The target is a phage integrase central domain-containing protein from Ferrimicrobium.

Target sequence: MESVTRKWITLVSRNLSPTTVRGYMGWIDRKIVPALGMLPLADVTAAHLDRLYRDLTVRGSAPASVRQVHAIIRRIINQGMKWGWVESNPALLASHLS

Starting binder, an 83-residue minibinder: SEEAFEEFIADMRNQVLFIRALIEEAEQKPEKDEELIEEIRELIEQLMKDLKKKAKNDPDYREAAEYFIGEVEKVIAEYKKLL

Predicted complex (target, then binder):
Amino acid sequence: MESVTRKWITLVSRNLSPTTVRGYMGWIDRKIVPALGMLPLADVTAAHLDRLYRDLTVRGSAPASVRQVHAIIRRIINQGMKWGWVESNPALLASHLS
Amino acid sequence: SEEAFEEFIADMRNQVLFIRALIEEAEQKPEKDEELIEEIRELIEQLMKDLKKKAKNDPDYREAAEYFIGEVEKVIAEYKKLL
């Protein structure tokens, strides 16, 4: 998960200000990499994502925070699919209802 | 707790910056990306709803929540330029 995330950040950073990229990196460093970073991208399932979103809610994250974490994960995995790292995007199957 | 408050501040800053990143991406597209524009609208709506609820329900967070409501109002003005 961490490798595709770093390549995705490089891709989107081409068109975004450094300040704006920090908003993406904040979610990545604080929520995504701690939960999923040790998993190979191909091993990330809808169940892993649903557990992450549930854990965020239990720990007190507001619904909007969970929606944003889901949105960035979906974009990262979608790009990994375009690069041929995975054949499908499990974020499209995960519940993203807050 | 002080940890919970700092986490709230970090989350709200992340949310504002993430929405601005999406607006910047949408502004750079040669043609309107209606799906992205609608996604941005939904994120703004939920964030404002969360902030107003926090400001109403939690006196310890009210001042910070009101500060971020002001920041989201600026983001809404930026978002409207996409329409």
């Amino acid at each position: 998960m961490e490798s595709v995330t770093r390549k995705w950040i490089t891709l989107v950073s081409r068109n975004l200000s450094p300040t704006t990229v920090r908003g993406y990196m904040g979610w990545i460093d604080r929520k995504i990499v701690p939960a999923l970073g040790m998993l190979p991208l191909a091993d990330v399932t809808a169940a892993h994502l649903d557990r992450l979103y549930r854990d965020l809610t239990v720990r007190g994250s507001a619904p909007a925070s969970v929606r944003q974490v889901h949105a960035i994960i979906r974009r990262i995995i979608n790009q990994g699919m375009k690069w041929g790292w995975v054949e499908s995007n499990p974020a499209l199957l995960a519940s993203h209802l807050s | 707790s002080e940890e919970a408050f700092e986490e709230f501040i970090a989350d709200m800053r992340n949310q504002v910056l993430f929405i601005r990143a999406l607006i910047e991406e949408a502004e750079q597209k040669p043609e309107k990306d209606e799906e992205l524009i609608e996604e941005i609208r939904e994120l703004i709506e939920q964030l404002m709803k969360d902030l107003k609820k926090k400001a109403k329900n939690d006196p310890d967070y009210r001042e910070a929540a009101e500060y971020f409501i002001g920041e989201v109002e600026k983001v809404i003005a930026e978002y409207k330029k996409l329409l």

All structures and binding outcomes here are computed predictions, and none has been measured in an experiment.

## Mutant 1: A21G

A21, in the binder's first helix, rests against target T20 and Y24. Binding after A21G is predicted to be stronger, and the mutant becomes the baseline. G21 makes a backbone hydrogen bond with target Y24, while binder D11 loses contact with target W27 and binder N14 its hydrogen bond to target R30. Removing the methyl group probably lets the tyrosine reach the helix backbone.

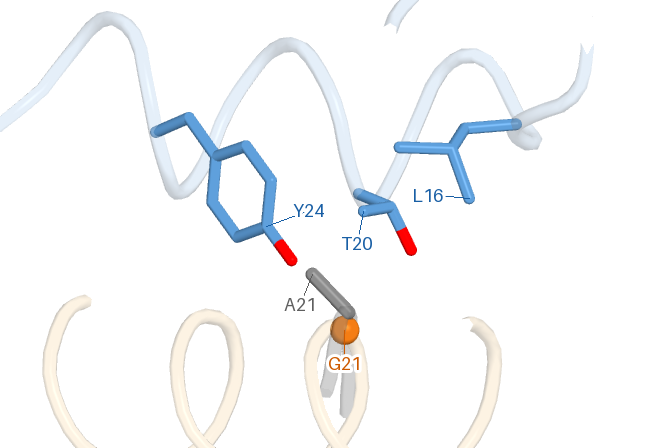
A21G with target L16, T20 and Y24, showing the old side chain in gray, the new one in orange and target residues in blue. In every panel, a dashed line is a polar contact in that particular model; only those that persist from model to model count as bonds in the text.

## Mutant 2: Q15G

Binder Q15 contacts target W27, A64, S65 and Q68, with hydrogen bonds to S65 and Q68. Q15G is predicted to stabilize the complex and joins A21G in the baseline. G15 only grazes target W27 and Q68. Binder D11 and N14 recover their lost contacts, although the bond from G21 to target Y24 disappears. The glutamine may have crowded the interface enough to outweigh its hydrogen bonds.

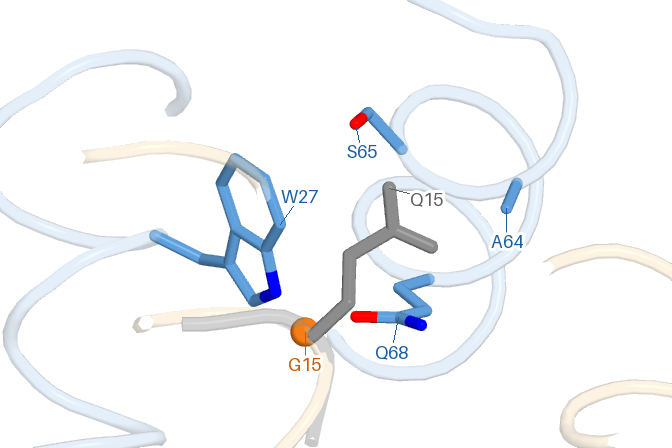
Q15G with target W27, A64, S65 and Q68.

## Mutant 3: L22I

Binder L22 lies against target R75. When L22I is introduced, the modelled complex is about as tight as before, and leucine stays. I22 makes only marginal contact with target Y24 and R75, so close packing here seems to matter little in this baseline.

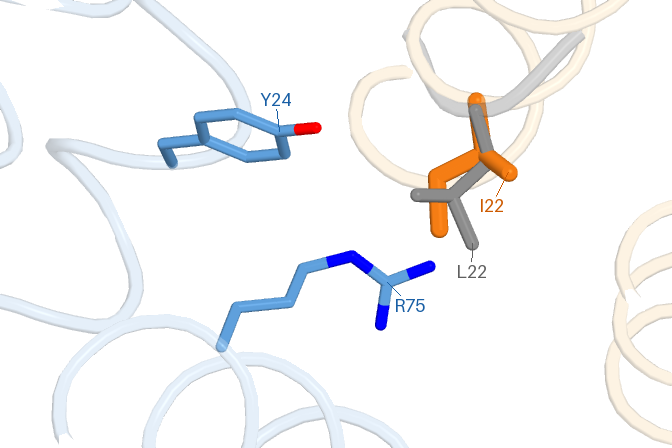
L22I with target Y24 and R75.

## Mutant 4: R13K

Binder R13 has no persistent contact with the target. The model gives essentially unaltered binding for R13K, which is not kept. K13 also makes no lasting contact, as might be expected of a swap that preserves charge outside the binding surface.

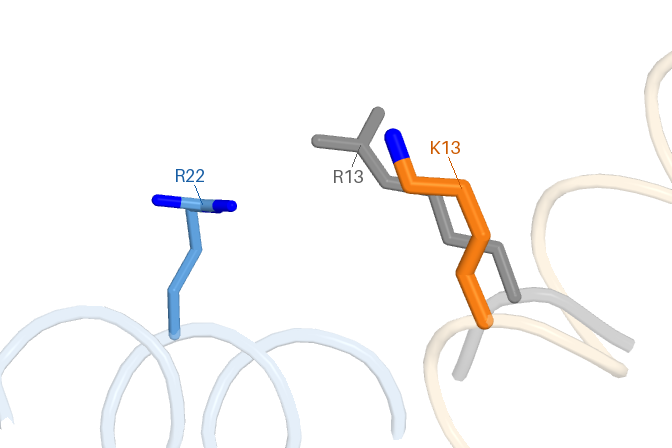
R13K with target R22.

## Mutant 5: E39F

E39, in the binder's second helix, forms salt bridges with target R74 and R75. Predicted binding after E39F is weaker, and the replacement is dropped. F39 contacts target A71. Binder E25 and E42 pair with target R75 and R67, respectively, while binder Q46 lets go of R67. A small hydrophobic contact is probably a poor exchange for a carboxylate beside these arginines.

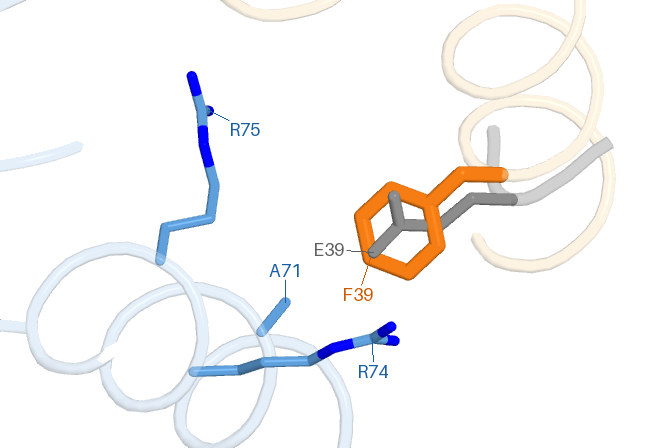
E39F with target A71, R74 and R75.

## Mutant 6: A10N

Binder A10 only just reaches target R30. A10N stabilizes the predicted complex and is carried forward with Q15G and A21G. N10 lies against R30, which loses its salt bridge with binder D11 and its hydrogen bond with binder N14. Farther along the helix, G21 regains its bond to target Y24 and E24 settles against target T20. The gain may come from the longer side chain's reach, a small shift of the helix, or both.

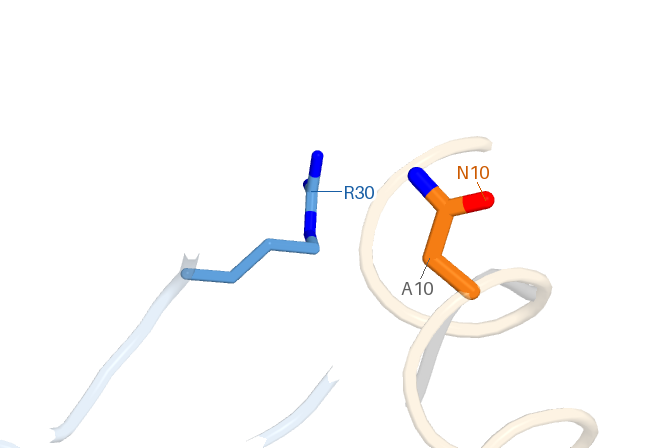
A10N with target R30.

## Mutant 7: G21A

Binder G21 hydrogen-bonds through its backbone to target Y24. When G21A restores the original residue, the modelled complex is weaker, so glycine stays. A21 again rests against target T20 and Y24, but the backbone bonds from binder positions 21 and 22 to Y24 are gone. This agrees with mutant 1 and suggests that even a methyl group obstructs the tyrosine.

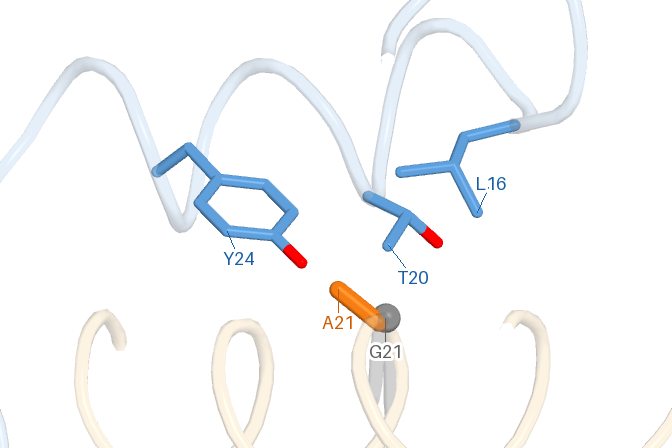
G21A with target L16, T20 and Y24.

## Mutant 8: F18N

Binder F18 sits among target Y24, W27, Q68, A71 and I72. The model gives severely impaired binding for F18N, which is discarded. N18 touches Y24 and hydrogen-bonds to Q68 but misses the rest of the pocket. Binder N10 also leaves target R30, and the backbone bonds to Y24 are lost. The phenyl ring appears to be a hydrophobic anchor that a small amide cannot replace.

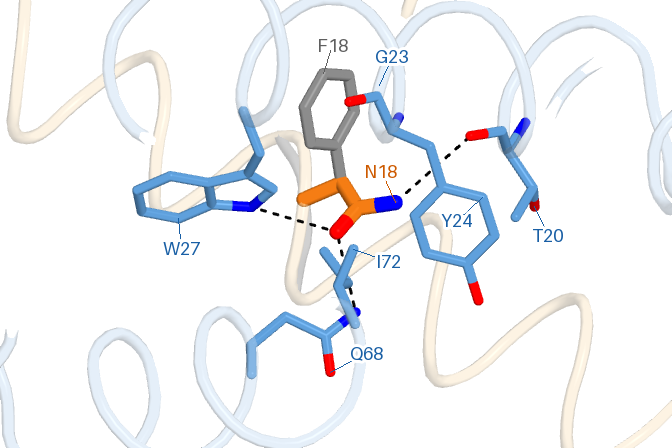
F18N with target T20, G23, Y24, W27, Q68 and I72, with the old binder overlaid on the new pose.

## Mutant 9: L17M

Binder L17 covers target T19 and G23. Binding after L17M is predicted to be weaker, and leucine is retained. M17 touches the same residues, but nearby contacts rearrange: binder N14 gains hydrogen bonds to the target backbone, while binder N10, L22 and E24 lose contacts with target R30, Y24 and T20, respectively. Branched leucine may fit this shallow surface better than flexible methionine.

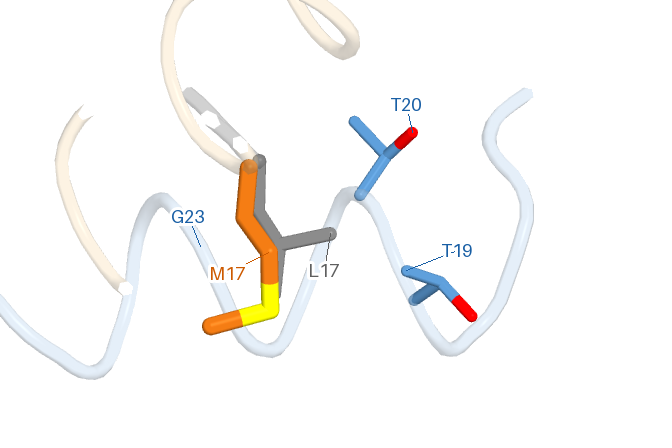
L17M with target T19, T20 and G23.

## Mutant 10: L43F

Binder L43 leans on target R67. L43F is predicted to destabilize the complex and is not adopted. F43 extends to target Q68 and A71 as well, but binder F18 loses A71 and the backbone bonds to target Y24 disappear. The added ring probably competes for space with the F18 anchor.

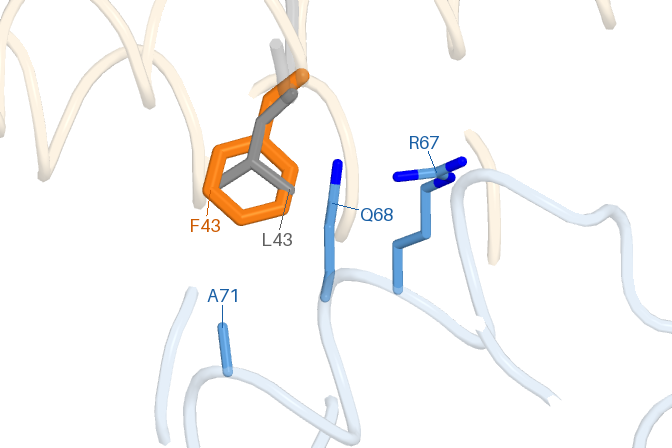
L43F with target R67, Q68 and A71.

## Mutant 11: E25K

Binder E25 hydrogen-bonds to target Y24. When E25K is introduced, the predicted complex is weaker, and the baseline stands. K25 merely brushes target L16, and Y24 loses its bonds to both this side chain and the binder backbone. Glutamate may help hold the tyrosine in place, and a positive charge is probably unwelcome near target R75.

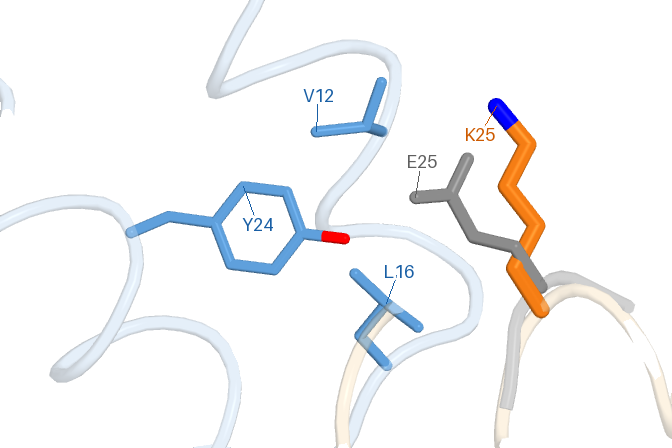
E25K with target V12, L16 and Y24.

## Mutant 12: R20P

Binder R20 makes only slight contact with target T20. The model gives greatly impaired binding for R20P, which is rejected. P20 has the same slight contact, but binder E24, a turn away, loses its hydrogen bonds to target S17 and T20. Proline lacks the backbone NH that a helix needs and probably distorts the main binding helix.

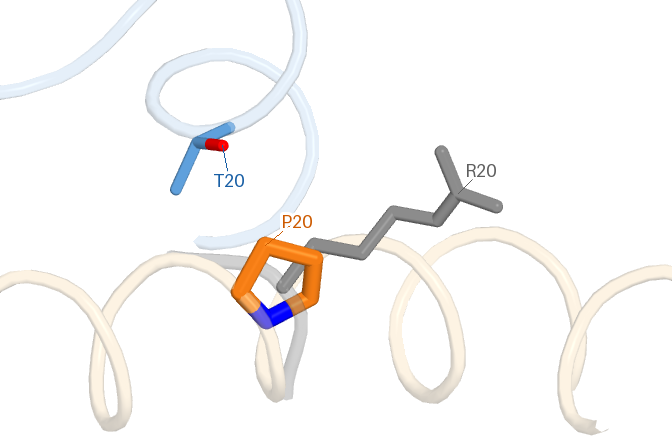
R20P with target T20.

## Mutant 13: E24N

Binder E24 contacts target L16 and T20 and hydrogen-bonds to S17 and T20. Predicted binding after E24N is about the same, so glutamate stays. N24 keeps the L16 contact and bonds instead to the backbone of target N15. The hydrogen bonds to target Y24 are lost, while binder L17 and L22 gain contacts with target T20 and R75, respectively. These changes may offset one another, suggesting that this edge accepts different polar arrangements.

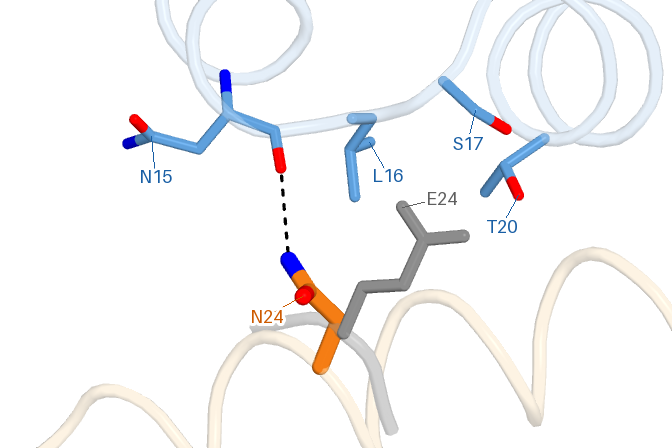
E24N with target N15, L16, S17 and T20.

## Mutant 14: I19S

Binder I19 scarcely contacts target Q68. I19S strongly destabilizes the modelled complex and is dropped. S19 is similarly peripheral, but the backbone bonds to target Y24 and the bond from binder Q46 to target R67 are lost. The residue's own target contact does not explain so large an effect. Isoleucine may instead support the packing between the binder's helices.

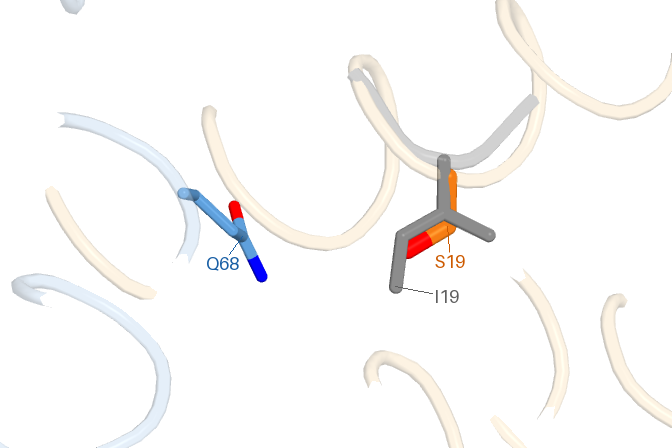
I19S with target Q68.

## Mutant 15: L22I

In the baseline that now includes A10N, binder L22 makes a backbone hydrogen bond with target Y24. When L22I is introduced here, the predicted complex is weaker, and leucine again stays. I22 keeps that bond and contacts target R75, but binder E25 loses its bond to Y24. Since the same replacement was neutral in mutant 3, its cost seems to depend on the surrounding arrangement.

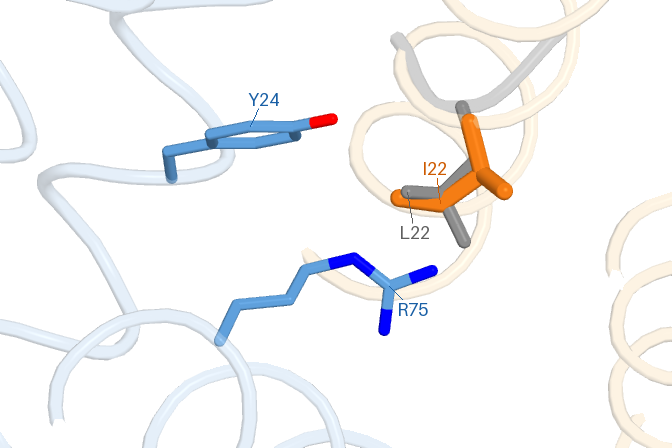
L22I with target Y24 and R75.

## Mutant 16: G15S

Binder G15 lightly touches target W27 and Q68. The model gives impaired binding for G15S, so glycine is retained. S15 hydrogen-bonds to Q68, but binder N10, E24 and E39 lose contacts with target R30, T20 and R75, respectively. Both serine and glutamine bond to Q68 yet fare worse than glycine, which suggests that close approach matters more here than a hydrogen bond.

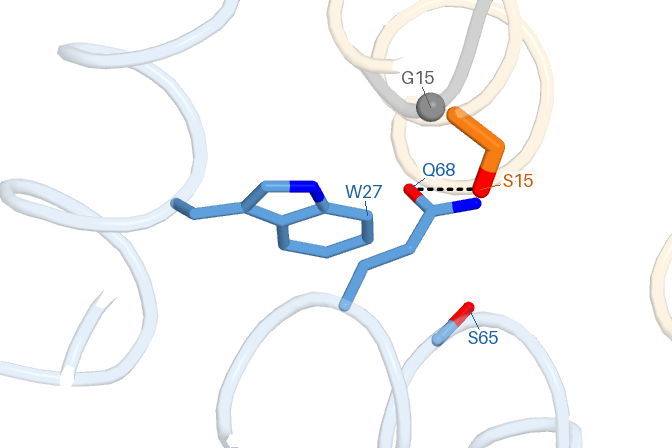
G15S with target W27, S65 and Q68.

## Mutant 17: Q46E

Binder Q46 lies along target P63, A64 and R67 and hydrogen-bonds to R67. Binding after Q46E is predicted to be weaker, and the replacement is not kept. E46 forms a salt bridge with R67 and still touches P63 and A64, but no longer packs against the arginine. The contacts give no clear explanation, though partly burying a charge may cost more than the ion pair returns.

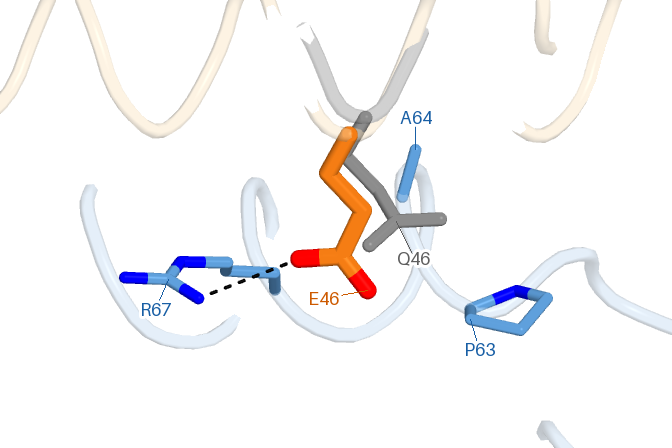
Q46E with target P63, A64 and R67.

## Mutant 18: L36F

Binder L36 is in faint contact with target R75. L36F leaves the predicted complex about as stable as before and is not adopted. F36 has no consistent target contact. R75 trades binder E39 for E25 as its salt-bridge partner, binder F18 loses target A71, and binder L43 gains target Q68. These shifts appear to balance.

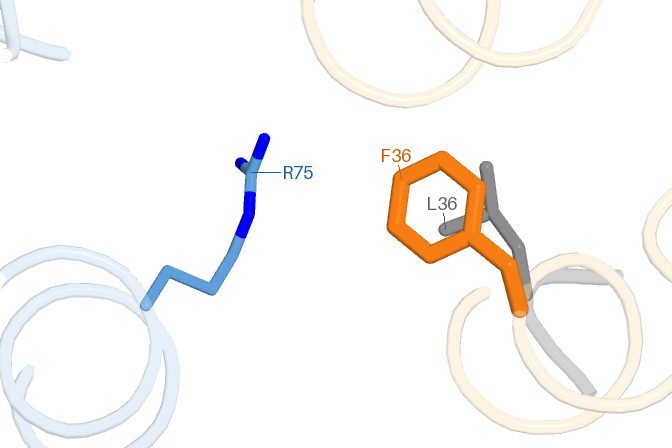
L36F with target R75.

## Mutant 19: M12L

Binder M12 skims target A62 and S65. When M12L is introduced, the modelled complex is essentially no different, and methionine stays. L12 makes no sustained target contact, so the original one probably contributes little.

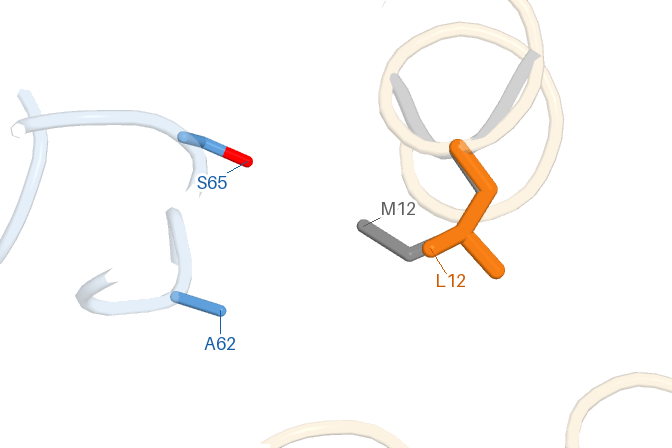
M12L with target A62 and S65.

## Final design

The best design is mutant 6, which carries A10N, Q15G and A21G. It is predicted to bind far better than the starting binder, with a confidently modelled interface.

Final sequence: SEEAFEEFINDMRNGVLFIRGLIEEAEQKPEKDEELIEEIRELIEQLMKDLKKKAKNDPDYREAAEYFIGEVEKVIAEYKKLL

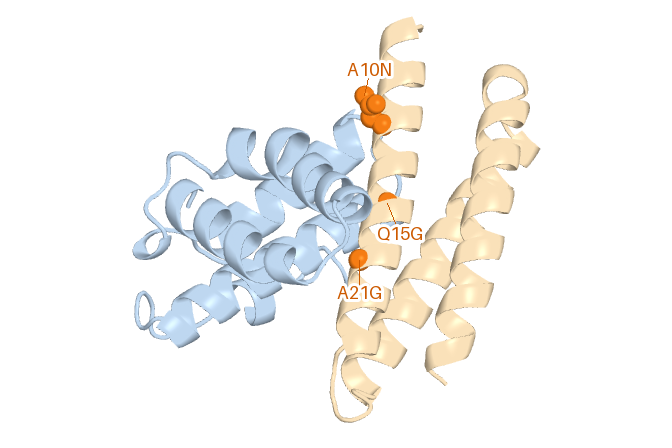
The whole final complex, with the target in pale blue, the binder in pale orange and the side chains that differ from the start as orange spheres.

The predictions favor an unbroken first helix lying close against the target, anchored by a large hydrophobic side chain, F18, among target Y24, W27, Q68, A71 and I72. Glycine is preferred on either side, at binder positions 15 and 21, apparently to leave room for target W27, Q68 and Y24. Leucine suits binder positions 17 and 22, and I19 is worth keeping despite its slight target contact.

Around this center, the model favors binder N10 against target R30, E25 bonded to target Y24, and E39 paired with target R74 and R75. Beside target R67, it prefers leucine at binder position 43 and neutral glutamine at 46. Binder positions 12, 13, 24 and 36 tolerate the replacements tried.

The predictions argue most strongly against proline within the first helix and small polar residues at binder positions 18 and 19. They also disfavor lysine at 25 and phenylalanine at 39 or 43. An added hydrogen bond or salt bridge is no assurance of better predicted binding to this target, where close fit appears to count for more.